Reshaping a minibinder against Vd2LysM

The surface this minibinder covers on Vd2LysM, a secreted fungal LysM effector, is mostly loops, bordered by short stretches of strand. It mixes hydrophobic side chains with charged groups and exposed backbone.

Target sequence: MRPDVFVLFTAFLGPAAAYRRTCSHTGKGEGWYIIRRGDNFNAVAADFCTSTNVLTEWNHISTITDNMVNTKIKVPCRWNAGKQRDCLKDQKSSNGWYHIVSGDELKDIAYDFCTTSGSLAGMNGISNPDYIKANTDIVVPCSWN

Starting binder, 66 residues: MREDLLAIGFTEEQVDAIEEVYEELVEEGDSAYNELKERLGLSVAQILKLKHVVYRHEERLEEEAQ

Structure prediction before any mutation:
Amino acid sequence: MRPDVFVLFTAFLGPAAAYRRTCSHTGKGEGWYIIRRGDNFNAVAADFCTSTNVLTEWNHISTITDNMVNTKIKVPCRWNAGKQRDCLKDQKSSNGWYHIVSGDELKDIAYDFCTTSGSLAGMNGISNPDYIKANTDIVVPCSWN
Amino acid sequence: MREDLLAIGFTEEQVDAIEEVYEELVEEGDSAYNELKERLGLSVAQILKLKHVVYRHEERLEEEAQ
Repeated sequence: MRPDVFVLFTAFLGPAAAYRRTCSHTGKGEGWYIIRRGDNFNAVAADFCTSTNVLTEWNHISTITDNMVNTKIKVPCRWNAGKQRDCLKDQKSSNGWYHIVSGDELKDIAYDFCTTSGSLAGMNGISNPDYIKANTDIVVPCSWN
Repeated sequence: MREDLLAIGFTEEQVDAIEEVYEELVEEGDSAYNELKERLGLSVAQILKLKHVVYRHEERLEEEAQ
């Protein structure tokens, strides 16, 4: 049951992303992200494997403000349409779990999680990066979940 | 949302538990997902699918509020 404390003195924040943010591809490694209530500028940048400086330059903004909710900003958009990957954060670290599905390649997983296949292989004790098993879990960097 | 969760393989009892903690999933994020995972014995795969369903549900609610 939800406690009534949310009604009394706590302002309800809009939904923060409970999952990694997605973008709508426009091509050439770029896309649009729709600003949601409660977005943190650093968290948005991290989800798209970029920096606030890049987003500032691309969009001519200094930060994300409440009046931008439901507007679009241009972001690097690395993943194929429909193939964005998310993780389940380990609350004790900056890492989390990803579930490998059929067709995944370690280099593509690494690219989605803002790292390299060599780093992922090292994190997971994978001796041959070309042979990953579908339906197994691996540790990935999992920054803002 | 209930129909989407049943379609991806959650049991009715699991959906009841998910609905009971829905606000925590939205507000607390992965902390709440980890607690739910442990309580229900869910896999990482199931949690990632659940996160996707919650995201789409919240997206629809925001569109309707516009």

The binder meets this surface mainly through helices 3 and 4. Each mutant is compared with the parent sequence, meaning the best design so far. All structures and outcomes here are computed predictions about the interface, not measurements.

1. Problem: What does L48W do in helix 4? Solution: The mutant badly underperforms in silico. The binder's Leu48 rests against target Cys87 and Tyr98, while the tryptophan version cannot be placed reliably. The larger ring is probably too much for this space.

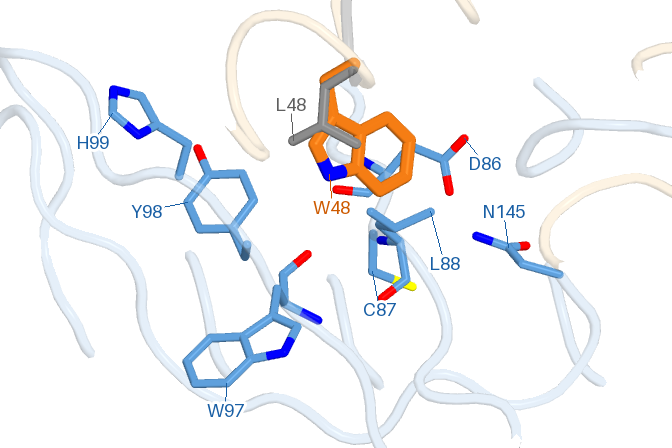
L48W overlaid on the parent's pose near target Cys87 and Tyr98, with the old side chain gray, the new one orange and target residues blue. In every panel, a dashed line is a polar contact in that particular model; some don't hold up in repeat predictions, and the text doesn't count them.

2. Problem: How does the charge reversal K51E fare in helix 4? Solution: It is expected to reduce affinity sharply. The binder's Lys51 forms a salt bridge with target Asp86, hydrogen-bonds to the Cys87 backbone and touches Tyr19. With glutamate, no dependable pose emerges, plausibly because it repels Asp86 and cannot donate that hydrogen bond.

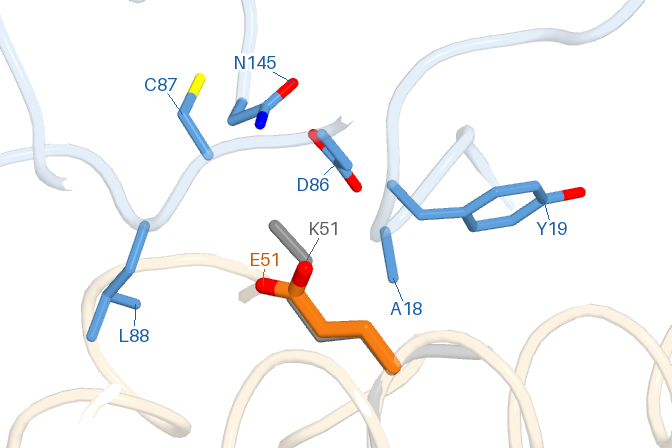
K51E overlaid on the parent's pose near target Tyr19, Asp86 and Cys87.

3. Problem: What follows from Y33V in helix 3 with E59D in helix 4? Solution: The modelled interface deteriorates. Tyrosine grazes target Ala18 and Leu88, valine only Leu88. The shorter acid at binder position 59 loses the salt bridge to target Arg36, and other contacts fall away too. Either substitution could be responsible.

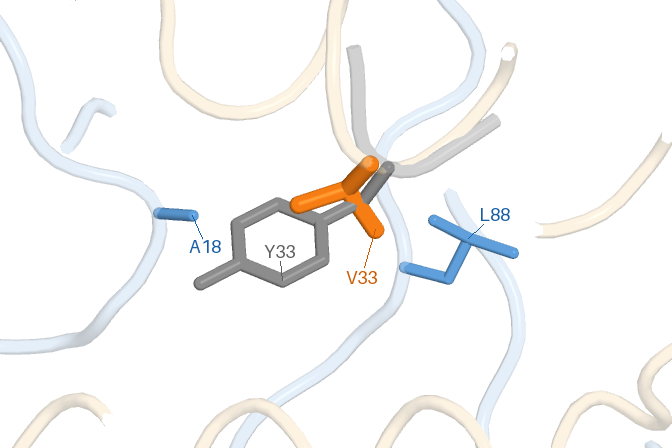
Y33V with target Ala18 and Leu88.

4. Problem: What about D30L in helix 3 together with Y55K? Solution: This pair underperforms severely in silico. Leucine cannot keep the binder's Asp30 hydrogen bond to the target Lys89 backbone, and it leaves Leu88 and Asn145. Lysine stays against target Tyr19 but trades a hydrogen bond with Thr22 for one with the Arg20 backbone. The binder shifts, and its Asn34 releases target Leu88 and Lys89.

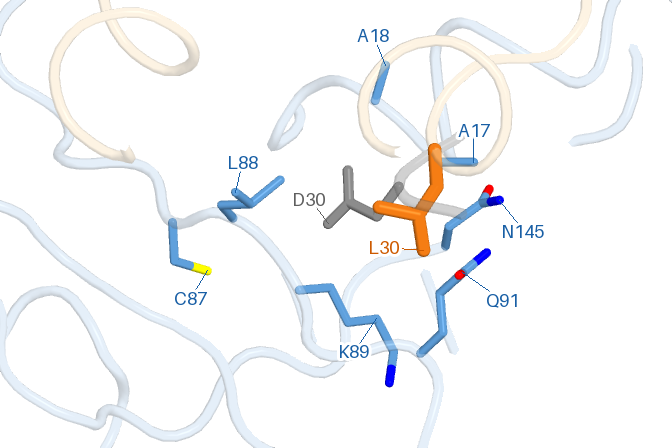
D30L with target Leu88, Lys89, Gln91 and Asn145.

5. Problem: How do N34D in helix 3 and L48Q behave together? Solution: A large drop in affinity is predicted, and the binder's placement becomes uncertain. Aspartate lacks the amide with which binder Asn34 can donate a hydrogen bond to the target Lys89 backbone. Glutamine brings a polar group to a leucine site beside target Cys87 and Tyr98. Both are plausible causes.

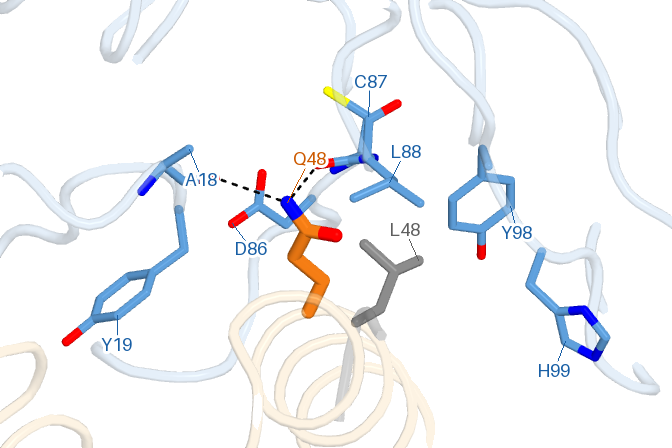
L48Q with target Cys87, Leu88 and Tyr98.

6. Problem: What does E62D change, late in helix 4? Solution: The modelled interface holds steady, and the parent sequence stays. The shorter acid still pairs with target Arg36, suggesting that either length serves. The binder's Gln66 loses its hydrogen bond to target Asn70 at no evident net cost.

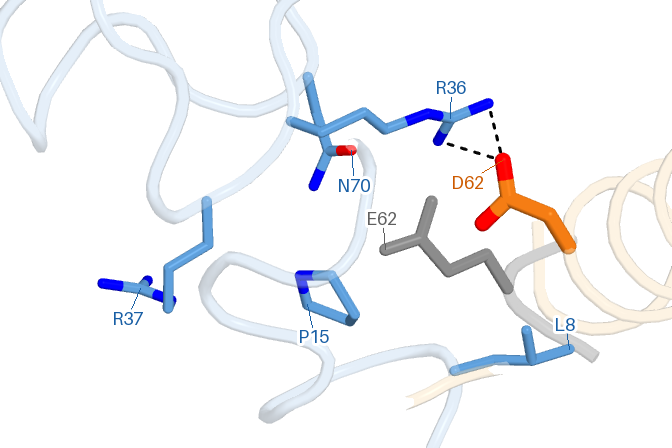
E62D with target Arg36 and Asn70.

7. Problem: What comes of V44I, early in helix 4? Solution: The mutant outperforms in silico and becomes the parent sequence. Isoleucine keeps valine's contacts with target Trp97 and Asp137 and also reaches Leu88. Its extra carbon probably fills a hydrophobic gap, outweighing the lost contacts of binder Lys51 with target Tyr19 and binder Gln66 with target Asn70.

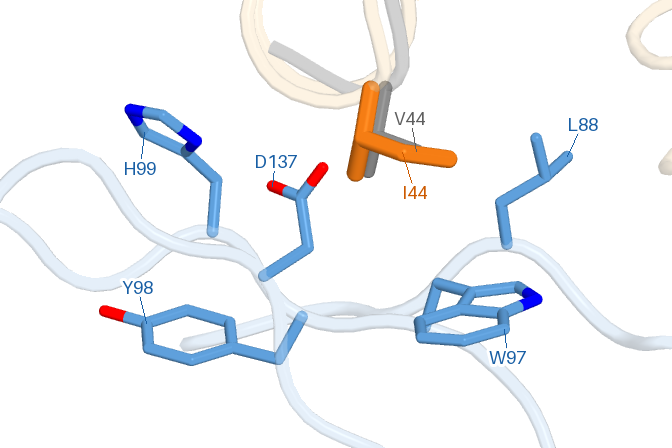
V44I with target Leu88, Trp97 and Asp137.

8. Problem: How does L25I in helix 2 fare with E59R? Solution: The modelled interface improves, and both substitutions are carried forward. The changed side chains do not explain it: binder residue 25 still only skims target Ala18, and Arg59 replaces a salt bridge with a like charge near target Arg36. The gain may come from a shifted pose, in which binder Tyr33 lies against target Ala18 and hydrogen-bonds to its backbone, while binder Glu58 meets target Tyr19.

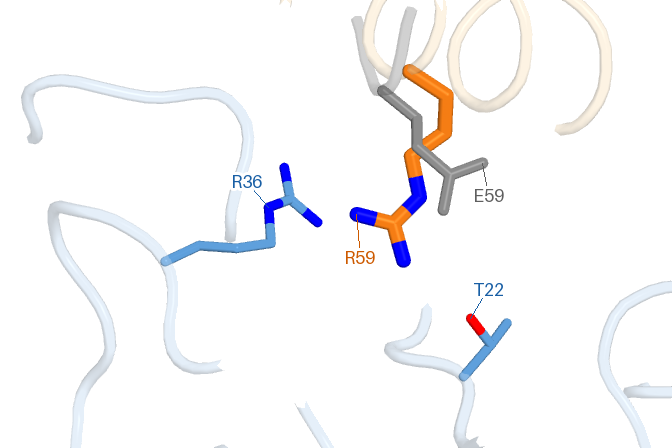
E59R with target Thr22 and Arg36.

9. Problem: What happens with D30E plus I47Y in helix 4? Solution: Affinity is expected to fall steeply. Glutamate retains a hydrogen bond to target Asn145 but loses aspartate's hold on Leu88 and Lys89. Tyrosine, like isoleucine, leans on target Leu88. The pose moves, and binder Tyr33 and Asn34 lose their hydrogen bonds to the target backbone. Either larger side chain might cause the displacement.

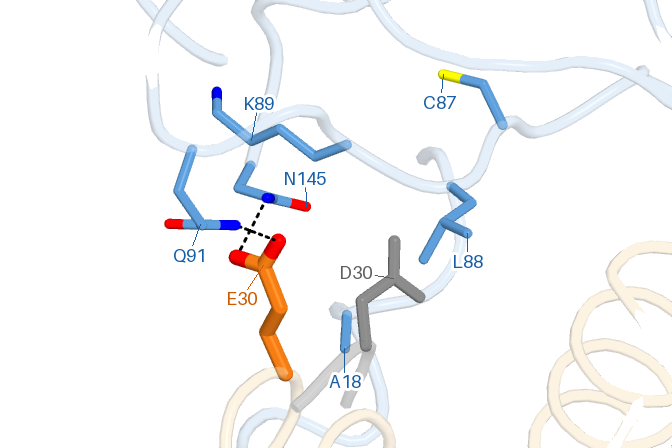
D30E with target Leu88, Lys89 and Asn145.

10. Problem: What is the effect of S31A in helix 3 with Y55R? Solution: The mutant ties with the parent sequence in silico and is not kept. Serine and alanine alike merely brush target Gln91. Arginine lies along target Tyr19 and Thr22 as tyrosine does, perhaps using its long stem in place of the ring.

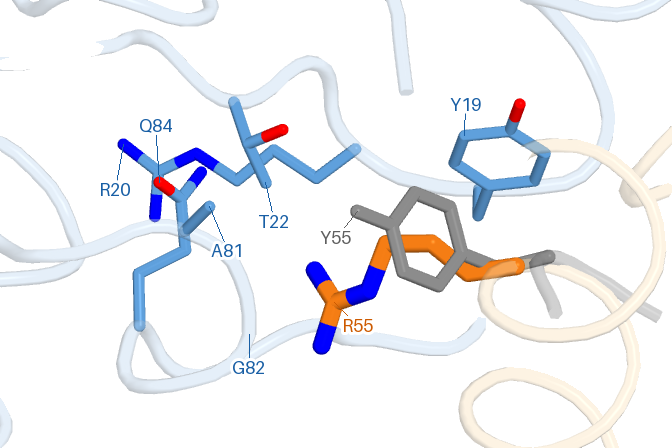
Y55R with target Tyr19 and Thr22.

11. Problem: How does D30E fare alongside K51R? Solution: The modelled interface deteriorates markedly. Arginine preserves lysine's bonds to target Asp86 and Cys87, but glutamate only touches Lys89, without aspartate's hydrogen bonds. The binder shifts, pulling its Tyr33 off target Ala18 and its Asn34 off target Leu88. Suspicion falls on D30E, though it is never tested alone.

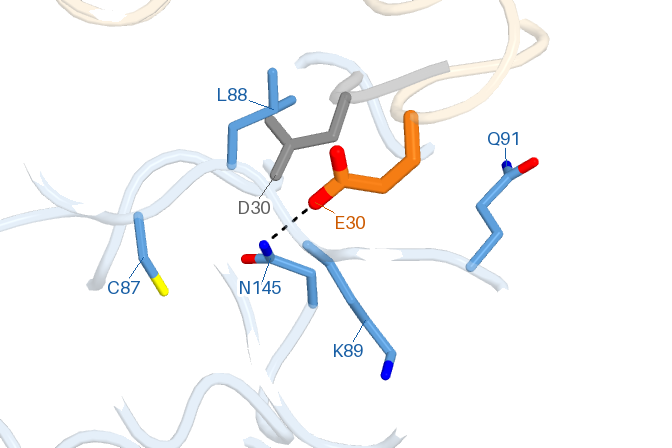
D30E with target Leu88, Lys89 and Asn145.

12. Problem: What does Y55R do by itself? Solution: Predicted affinity is essentially unchanged, so the parent sequence stands. Arginine again covers target Tyr19 and Thr22, so a ring seems optional here. The similar result in mutant 10 implies that S31A matters little.

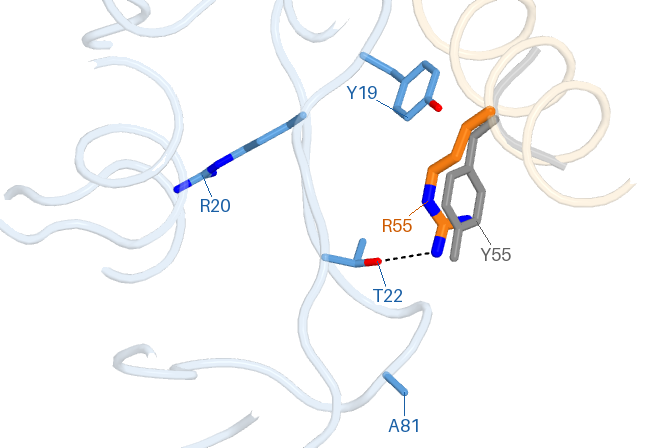
Y55R with target Tyr19, Arg20 and Thr22.

13. Problem: What about V26I in helix 2? Solution: The mutant performs on a par in silico and is set aside. Valine faintly touches target Gly14, Pro15 and Ala18. After a shift in pose, isoleucine is just as loosely placed by Leu8, Ala16 and Ala18, so the added carbon apparently finds little to grip.

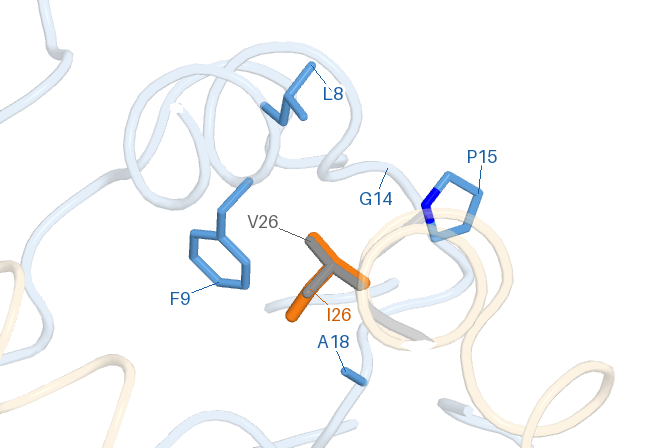
V26I with target Leu8, Gly14, Pro15 and Ala18.

14. Problem: What follows from K51H and E58R, both in helix 4? Solution: The pair is expected to reduce affinity greatly, and no trustworthy pose is found. Histidine, short and mostly neutral, is unlikely to reproduce lysine's bonds to target Asp86 and Cys87. The charge reversal at binder position 58, next to target Tyr19, may also contribute.

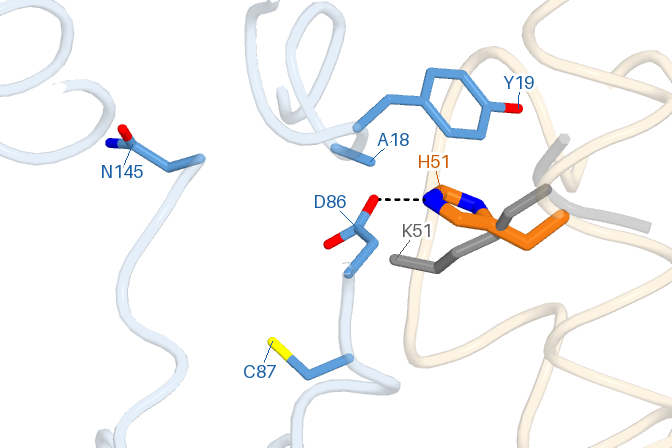
K51H with target Asp86 and Cys87.

15. Problem: What does the isomer swap I47L do? Solution: It underperforms by a wide margin in silico. Isoleucine sits firmly against target Leu88, whereas leucine hardly reaches it, and binder Lys37 loses its contact there too. A hydrogen bond from binder Tyr55 to target Thr22 does not compensate. With size unchanged, side-chain shape is the likely cause.

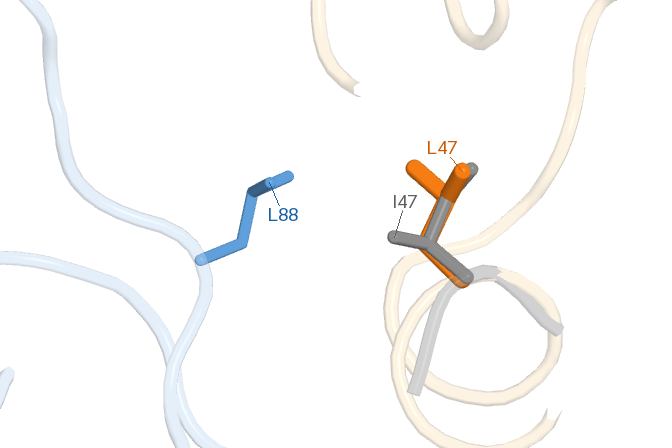
I47L with target Leu88.

16. Problem: How does V54A fare in helix 4? Solution: The modelled interface worsens. Valine lightly touches target Ala18 and Tyr19, while alanine makes no lasting contact. The pose shifts, bringing binder Tyr33 to target Leu13 and taking binder Lys37 off target Leu88. Valine may help seat the helix.

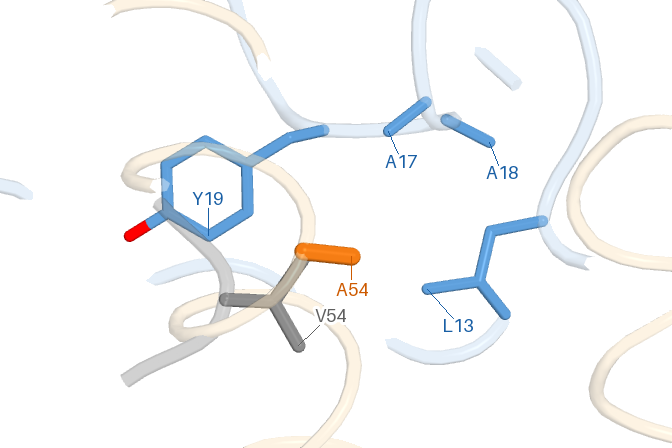
V54A with target Leu13, Ala18 and Tyr19.

The best design is mutant 8, carrying L25I, V44I and E59R. It far outperforms the starting binder in silico, and its interface is predicted with confidence.

Final sequence: MREDLLAIGFTEEQVDAIEEVYEEIVEEGDSAYNELKERLGLSIAQILKLKHVVYRHERRLEEEAQ

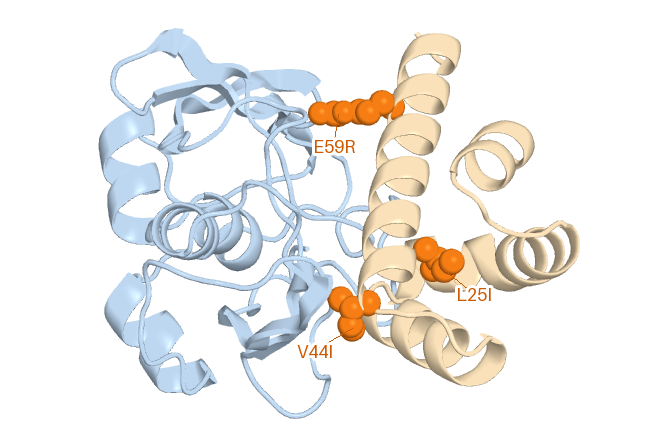
The final complex, with the target pale blue, the binder pale orange and the side chains that differ from the start as orange spheres.

What does this target want? The predictions favor close hydrophobic packing around its Leu88, Trp97 and Tyr98, supplied by binder Ile44, Ile47 and Leu48. They favor a long, positive side chain at binder position 51, with lysine the best supported, facing target Asp86 and the Cys87 backbone. Binder Asp30 and Asn34 provide short polar groups for the target Lys89 backbone, although neither is changed in isolation.

Around target Ala18 and Tyr19, the models favor retaining binder Tyr33 and Val54, while position 55 accepts tyrosine or arginine. Either acid at binder position 62 pairs with target Arg36, and the salt bridge from position 59 appears dispensable.

The predictions argue against tryptophan at binder position 48, an acid at 51, leucine at 47 and alanine at 54, and they advise caution in replacing Asp30.